Minibinder design against an archaeal peroxiredoxin

An arginine on a strand of the target meets the starting binder in two ways, pairing with a glutamate while a tyrosine ring rests against it. Nearby lies a patch of aliphatic side chains edged with acidic residues. The target is a thioredoxin-dependent peroxiredoxin from a Candidatus Bathyarchaeota archaeon, and the binder is a 63-residue minibinder.

Target sequence: MLLEIGDFAPDFTLVSDEGKTISLKDFRGKRVVLYFYPKDGTSGCTREAREFSKLHEKFRKENTAIIGISMDDVESHRKFKMENNIPFILLSDPEGEVLKKYGVLEEPVNKEAPYRSVVRTTFLINEDGRIVKIYKRVNPKSHAEACLLDLKSLTR

Starting binder sequence: QRFFTEEEIRRAARRGNRSLIDRLARRRSGGSPELREEARREGYRYYYREYFAEEERRRREAQ

Predicted structure:
């Protein structure tokens, strides 16, 4: 089933870059920018993480947590976070179960890329845990700023 | 579409009045918790779509 605006974001429990077990439901009462990205350390994923990092304090002022999810393991996330001074949570989904739940895995588009790819996708989730906006096929440039503008427009 | 008209949604979204969606969902569900949640899902679905479409329009007009 495709996720829609107005749905409760599917819950999950994953391990963070710090080795802690984190569930989406732990964030009730806060807004969440939940973003899915292909792989630690690539130029696009690094740019996206850096842009969110630059605006981290402004997101905090909007009662918003930023959470990044990829299929990389905990060790990779820890390195990626350290190398880029990322101040927010990275969660490890090595089997892609949460990525599948969120519908962000895409079938191969041609024979020369026969494996699934992660569609760079962001979900804005409100304080009640409902999806209020979905950004598909995100361009890492200016995406974090667009999310922040949209969050600021949600006055209570 | 089942619990709300497009006009009601557009009006609520234009005014940023999400609580209207909650009130109408309660009223139109006849006391059924299942129908209330269904109405809320429908209402929020269209409310936020219209809300952010209106915000995009305002941003373009300001440029």
């Amino acid at each position: 089933m495709l996720l829609e605006i107005g749905d409760f974001a599917p819950d999950f429990t994953l391990v963070s870059d710090e080795g802690k077990t984190i569930s989406l439901k732990d964030f009730r009462g806060k807004r969440v920018v939940l973003y899915f990205y292909p792989k630690d350390g690539t130029s696009g994923c690094t740019r996206e993480a850096r842009e969110f990092s630059k605006l981290h304090e402004k997101f905090r002022k909007e009662n918003t947590a930023i959470i990044g999810i990829s299929m990389d393991d905990v060790e990779s996330h820890r390195k990626f976070k350290m190398e880029n001074n990322i101040p927010f949570i990275l969660l490890s989904d090595p089997e892609g179960e949460v990525l599948k739940k969120y519908g962000v895995l895409e079938e191969p588009v041609n024979k020369e890329a026969p494996y699934r790819s992660v569609v760079r996708t962001t979900f804005l989730i409100n304080e009640d845990g409902r999806i209020v906006k979905i950004y598909k096929r995100v361009n890492p440039k200016s995406h974090a700023e667009a999310c922040l503008l949209d969050l600021k427009s949600l006055t209570r | 579409q089942r619990f709300f008209t497009e006009e009601e949604i557009r009006r609520a979204a234009r005014r940023g009045n999400r609580s209207l969606i909650d009130r109408l969902a309660r009223r139109r569900s006849g006391g059924s918790p299942e129908l209330r949640e269904e109405a809320r899902r429908e209402g929020y679905r269209y409310y936020y779509r219209e809300y952010f479409a209106e915000e995009e329009r305002r941003r373009r007009e300001a440029q």

That arginine is Arg130, and the binder presents mainly its third helix to it and the neighboring surface. All structures and binding effects here are computed, and none has been measured. Each design is made from, and compared with, the best one so far, which we call the baseline.

1. We begin with Tyr51→Phe. On the binder's third helix, Tyr51 lies against the target's helical residues Ser153 and Leu154 and hydrogen-bonds to the Ser153 backbone. In terms of predicted binding, the mutation is an improvement, and it enters the baseline. Phenylalanine still touches both residues, so the ring seems to matter more than the hydrogen bond, which may not repay the cost of taking a hydroxyl out of water. Binder Arg58 also comes near the like-charged target Arg156.

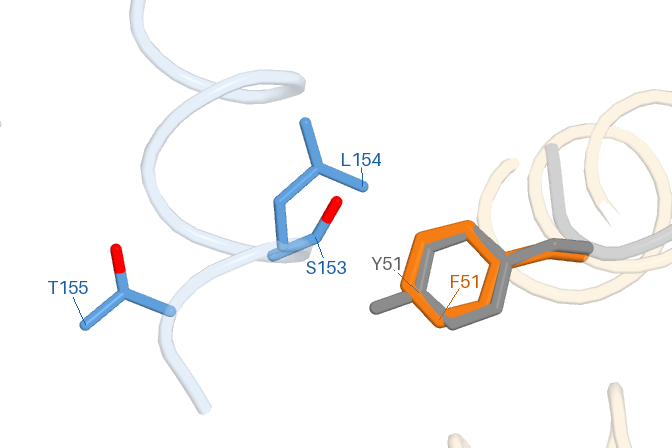
Tyr51→Phe, with the old side chain in gray, the new one in orange, and target Ser153, Leu154 and Thr155 in blue. These views use one predicted model apiece and draw its polar contacts as dashes; a bond that most other predictions lack is treated as absent in the text.

2. Arg41→Met and Arg59→Met both alter the third helix. Arg41 forms a salt bridge with target Asp7, while Arg59 pairs with target Asp150, leans on Leu149 and hydrogen-bonds to its backbone. On this prediction, the mutations would make binding much weaker. No reliable bound arrangement emerges. Methionine is long but uncharged, so the missing salt bridges are a plausible cause, though we cannot say which matters more.

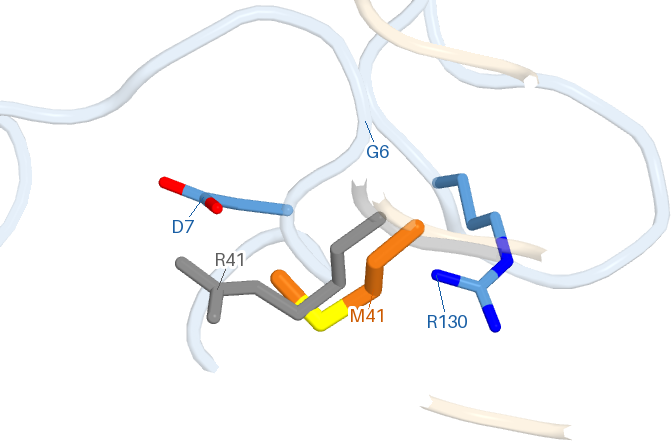
Arg41→Met, with target Gly6, Asp7 and Arg130.

3. This design combines Phe51→Ile with Glu55→Asp. Phe51 covers target Ser153 and Leu154, and Glu55, a helical turn along, touches Ser153 and pairs with target Arg156. The computed effect on binding is unfavorable. Asp55 keeps the glutamate's partners and adds a hydrogen bond to Ser153, but Ile51 misses Leu154. Binder Tyr48 gains a hydrogen bond to target Asn126, while Arg59 loses its own to Leu149. Poorer hydrophobic coverage may contribute, although the mutations are not separated.

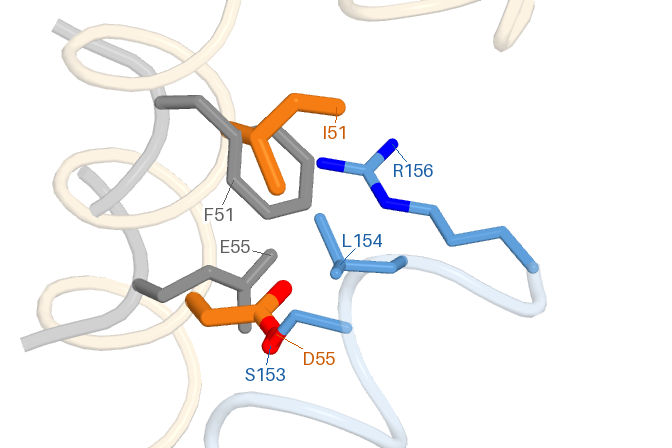
Glu55→Asp and Phe51→Ile, with target Ser153, Leu154 and Arg156.

4. Glu37→Asp shortens the third-helix acid that pairs with target Arg130, and Phe51→Arg replaces the ring over Ser153 and Leu154. The binder bearing both is expected to engage the target far less tightly than the baseline does. It cannot be placed with confidence. A charge beside leucine could be costly, and the shorter acid may struggle to reach its partner.

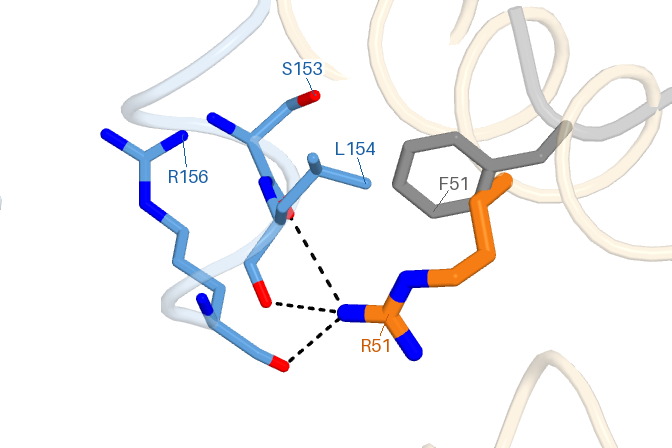
Phe51→Arg, with target Ser153, Leu154 and Arg156.

5. Phe51→Val and Phe52→Ile exchange adjacent rings for branched side chains. Phe51 contacts target Ser153 and Leu154, while Phe52 spans a target strand and helix, touching Val132, Lys133, Asp150 and Leu154. Compared with the baseline, this binder shows a large loss of predicted affinity, and its placement is uncertain. Hydrophobicity alone seems insufficient: these residues are smaller than phenylalanine, and branching close to the backbone can sit awkwardly in a helix.

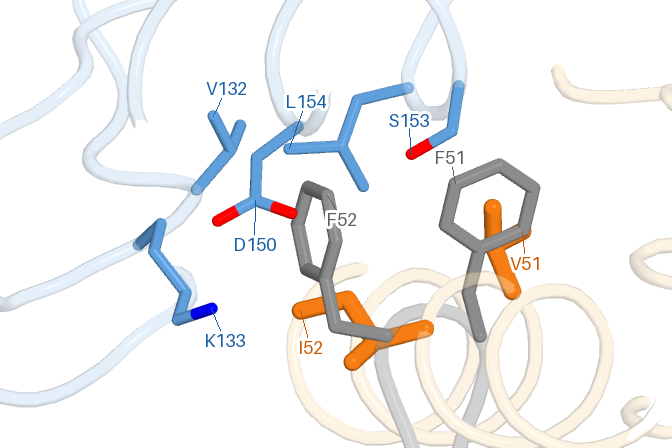
Phe52→Ile and Phe51→Val, with target Val132, Lys133, Asp150, Ser153 and Leu154.

6. Tyr44→Phe removes the hydroxyl from the third-helix ring resting on target Arg130. For modelled binding, this is neither a clear gain nor a clear loss, and the baseline keeps tyrosine. Phe44 holds the same contact, suggesting that the ring does the work. Elsewhere, binder Arg41 settles against target Asp7, and Tyr48 hydrogen-bonds to target Asn126.

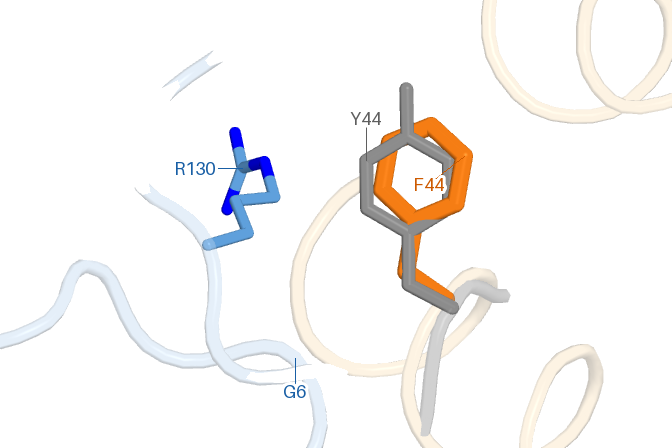
Tyr44→Phe, with target Gly6 and Arg130.

7. Next come Glu37→Tyr and Glu55→Asp. Glu37 pairs with target Arg130, and Glu55 contacts target Ser153 and Arg156. Together the mutations are predicted to weaken binding greatly. Tyr37 finds no lasting partner. Asp55 hydrogen-bonds to Ser153 but loses Arg156 and sits near the negative Asp150. The poorer electrostatics probably outweigh new hydrogen bonds from binder Tyr48 to Asn126 and from Arg59 to Ser153.

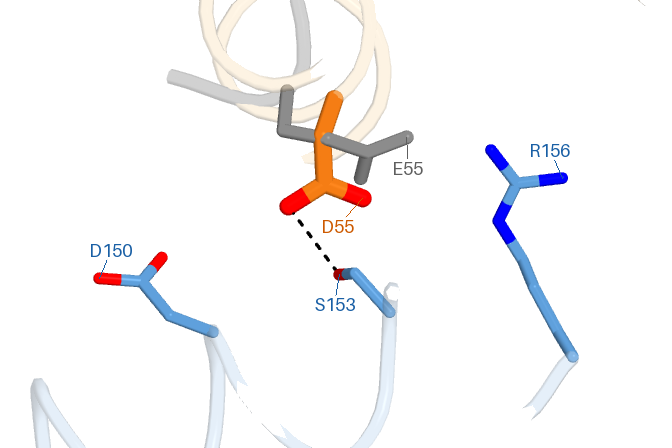
Glu55→Asp, with target Asp150, Ser153 and Arg156.

8. Gln1→Met changes the binder's N-terminal residue, which has no stable contact with the target, and Arg40→Ala removes a third-helix charge close to target Arg130. The predicted effect on binding is favorable, and both are carried forward. Met1 stays free and Ala40 only grazes Arg130, while binder Glu37 and Arg41 now rest against target Phe8 and Asp7, respectively. Relief of repulsion between the arginines is the natural reading, though neither mutation is tested alone.

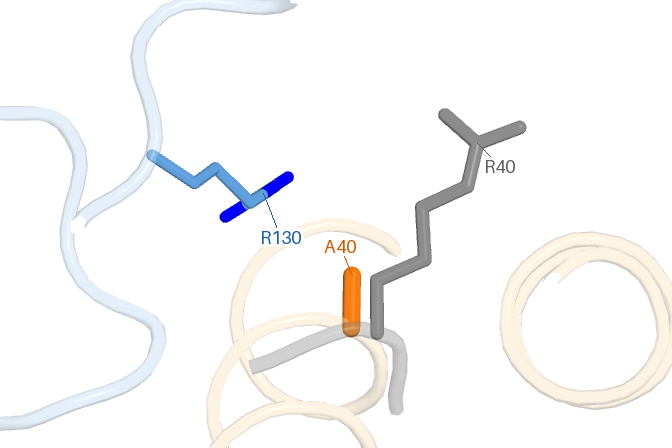
Arg40→Ala, with target Arg130.

9. Arg41→Gly accompanies Tyr48→Asp. Arg41 lies against target Asp7, and Tyr48, midway along the third helix, covers target Ile5, Val132 and Leu154. This binder is predicted to hold the target far less tightly than the baseline does. There is no trustworthy complex to inspect, but a carboxylate is a poor match for that aliphatic patch, and glycine may also loosen the helix.

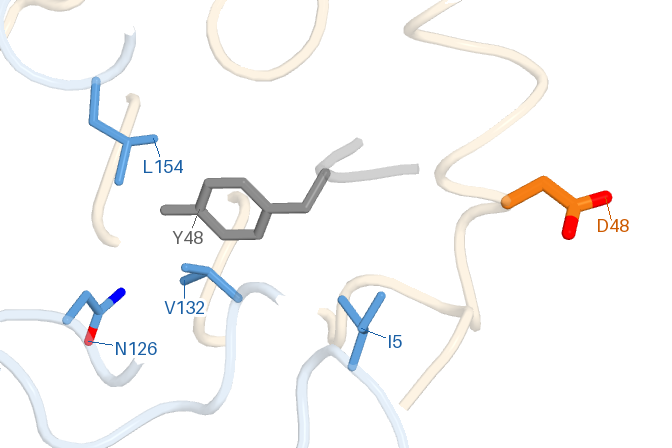
Tyr48→Asp laid onto the earlier design's pose, with target Ile5, Asn126, Val132 and Leu154.

10. Glu37→Met and Glu55→Ser remove two acids. In this baseline, Glu37 touches target Phe8 and pairs with Arg130, while Glu55 rests on target Ser153. The design shows a loss of computed affinity relative to the baseline. Met37 makes no persistent contact, Ser55 scarcely reaches Ser153, and binder Arg59 loses its hydrogen bond to the Leu149 backbone. The missing Arg130 salt bridge is a likely contributor, though it is not isolated here.

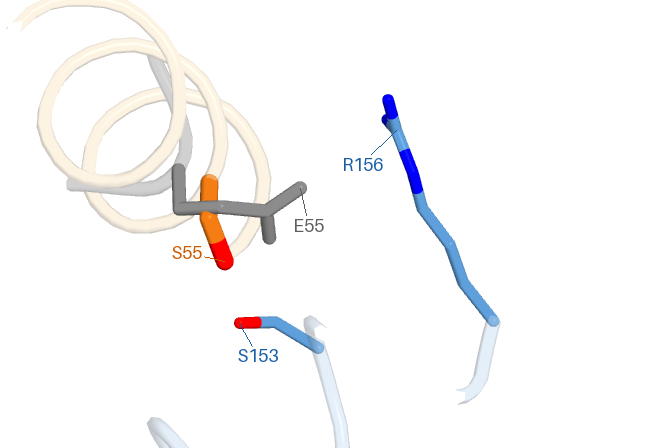
Glu55→Ser, with target Ser153 and Arg156.

11. Tyr48→Leu puts an aliphatic side chain in place of the ring over target Ile5, Val132 and Leu154. In predicted binding, it is a step backward. Leucine keeps Ile5 and Val132 but misses Leu154, so it is probably too short to span the patch. Other contacts shift too: binder Arg18, on the second helix, loses its salt bridge to target Asp128, and Glu37 leaves Phe8. Binder Arg41 meets target Gly6, and binder Arg45 trades packing against Ile5 for a hydrogen bond to its backbone and packing against target Glu4.

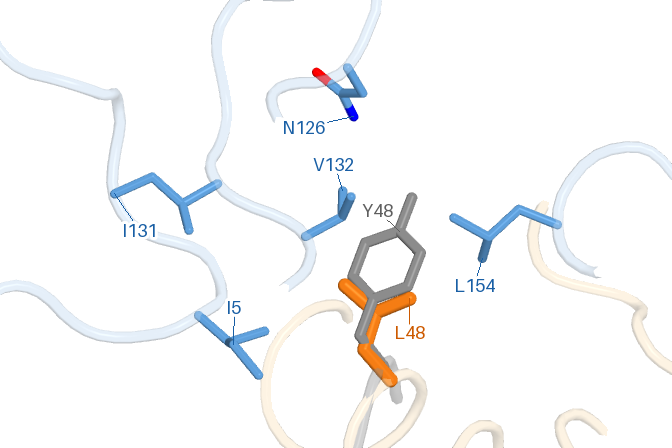
Tyr48→Leu, with target Ile5, Asn126, Ile131, Val132 and Leu154.

12. Arg59→Phe replaces the arginine that engages target Leu149 and Asp150. On this prediction, the mutation would make binding weaker. Phe59 has no settled contact, and binder Arg45 slips off target Ile5. The ring can supply neither a salt bridge nor a hydrogen bond, which likely explains the loss.

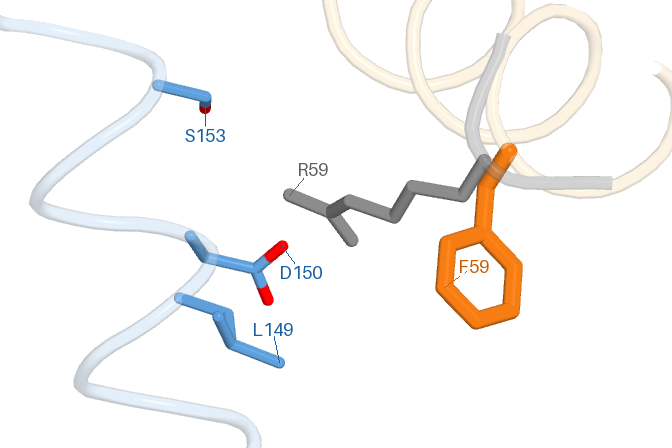
Arg59→Phe, with target Leu149, Asp150 and Ser153.

13. Glu55→Lys with Arg59→Met moves the positive charge back one turn. Glu55 touches target Ser153, and Arg59 holds Leu149 and Asp150. The modelled effect on binding is unfavorable. Lys55 keeps Ser153 and takes over the Asp150 salt bridge, and binder Arg58 is no longer near target Arg156, but Met59 is disengaged. Pairing with Asp150 from here apparently does not replace everything Arg59 provides.

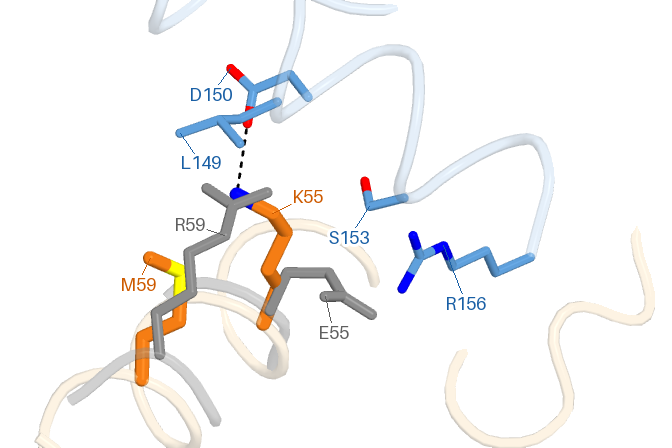
Glu55→Lys and Arg59→Met, with target Leu149, Asp150, Ser153 and Arg156.

14. Arg59→Trp offers target Leu149 and Asp150 a large ring with a hydrogen-bond donor in place of their arginine partner. This binder is expected to engage the target less tightly than the baseline does. Tryptophan, like phenylalanine and methionine, finds no steady hold, suggesting that bulk cannot substitute for a flexible side chain with a charged tip.

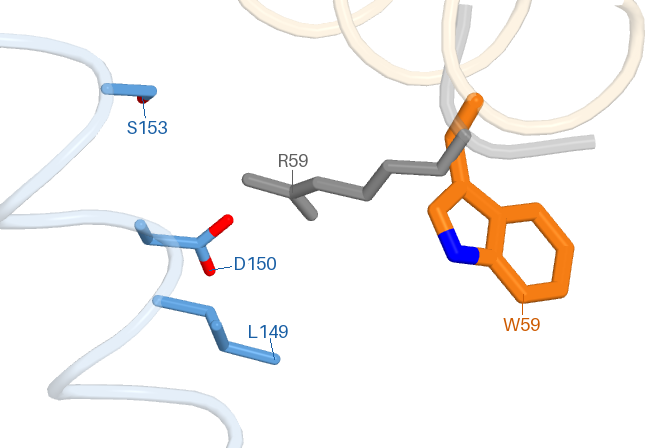
Arg59→Trp, with target Leu149, Asp150 and Ser153.

15. Glu37→Pro and Arg59→Tyr alter opposite ends of the third helix, where Glu37 meets target Phe8 and Arg130, and Arg59 meets Leu149 and Asp150. Against the baseline, predicted affinity falls sharply. The binder has no well-defined position on the target. Neither replacement can form a salt bridge, and proline may distort the helix as well.

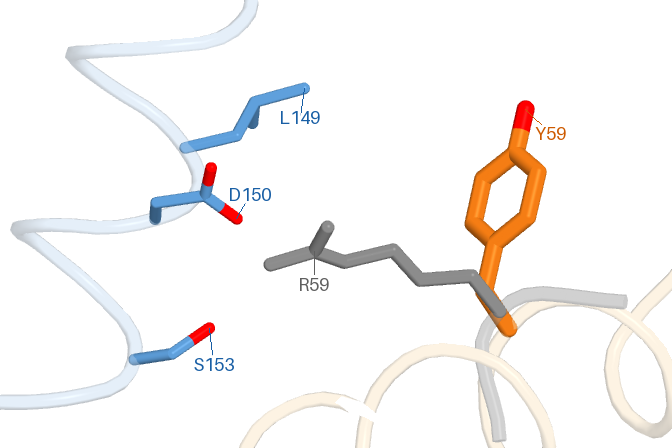
Arg59→Tyr, with target Leu149, Asp150 and Ser153.

16. Glu37→Arg reverses the charge beside target Phe8 and Arg130, while Glu55→Tyr enlarges the residue on Ser153. In terms of computed binding, this is a large step backward, with no dependable model of the complex. Repulsion from Arg130 is a reasonable suspicion, although crowding by the tyrosine cannot be excluded.

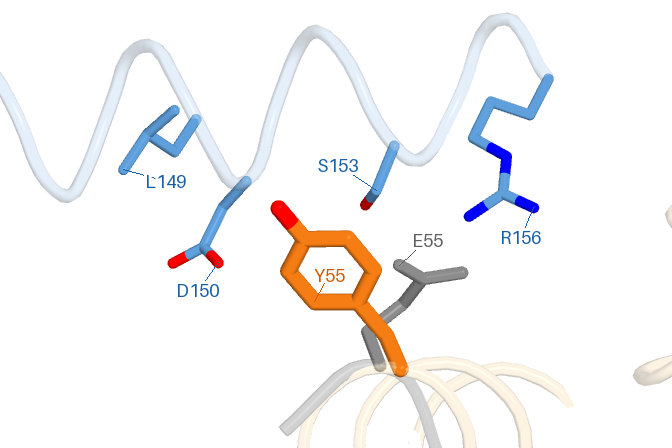
Glu55→Tyr, with target Leu149, Asp150, Ser153 and Arg156.

17. Ala40→Leu enlarges a residue that just brushes target Arg130, and Glu55→Ala trims the one resting on Ser153. The pair is predicted to strengthen binding, and both join the baseline. Leu40 and Ala55 make only glancing contact with those same partners. Binder Arg59 gains a hydrogen bond to Ser153 and Arg58 leaves the vicinity of Arg156, while Glu37 and Arg45 lose their packing against Phe8 and Ile5. These contacts do not clearly explain the gain, though both new residues suit a helix.

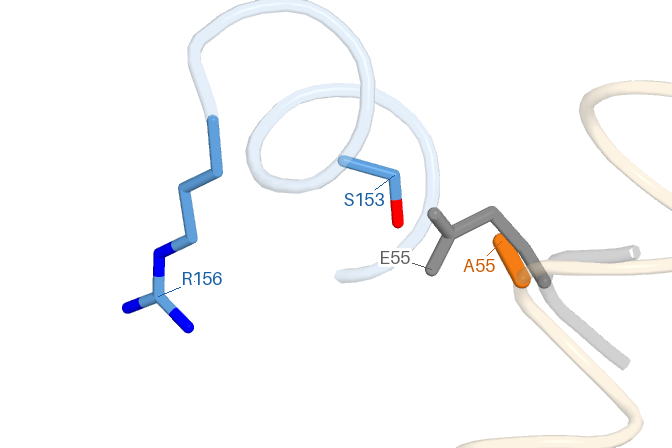
Glu55→Ala, with target Ser153 and Arg156.

18. Arg45→Met is paired with Phe52→Leu. Arg45 forms a salt bridge with Glu4 on a target loop, and Phe52 sits among target Val132, Lys133, Asp150 and Leu154. The resulting binder is predicted to engage the target much less tightly than the baseline does, and where it would sit is unclear. The lost charge pair, the smaller hydrophobic surface or both could be responsible.

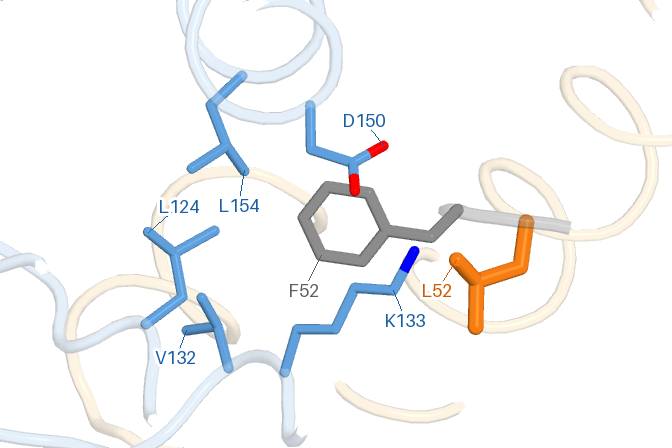
Phe52→Leu laid onto the earlier design's pose, with target Leu124, Val132, Lys133, Asp150 and Leu154.

The best binder overall is design 17, which differs from the start by Gln1→Met, Arg40→Leu, Tyr51→Phe and Glu55→Ala. Its predicted binding is far better than the starting binder's, and its interface is modelled with confidence.

Final binder sequence: MRFFTEEEIRRAARRGNRSLIDRLARRRSGGSPELREEALREGYRYYYREFFAEAERRRREAQ

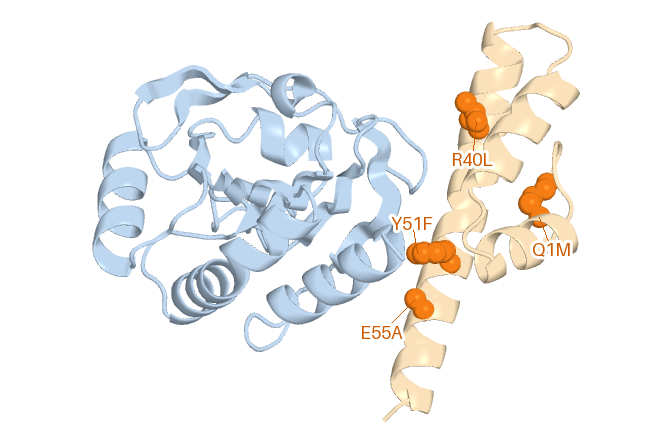
The whole final complex, with the target in pale blue, the binder in pale orange, and side chains that differ from the start as orange spheres.

For this target, the predictions favor a helix with an aromatic center. Binder Tyr48, Phe51 and Phe52 together cover target Ile5, Val132 and Leu154, and every design that gives up one of these rings fares worse, though only at position 48 is that change made alone. Phenylalanine is preferred to tyrosine at 51, while either ring serves at 44 against target Arg130.

Around that center, the predictions favor complementary charges: binder Glu37 for target Arg130, Arg45 for Glu4, Arg18 for Asp128, and Arg59 for Asp150. The evidence is most direct for Arg59, since Glu37 and Arg45 change only alongside other residues and Arg18 is never varied. Positions 40 and 55 do well with neutral, helix-friendly side chains that hardly touch the target. The features to avoid appear to be positive charge near target Arg130, charged or undersized residues over the aliphatic patch, neutral replacements for binder Arg59, and probably glycine or proline within the binding helix.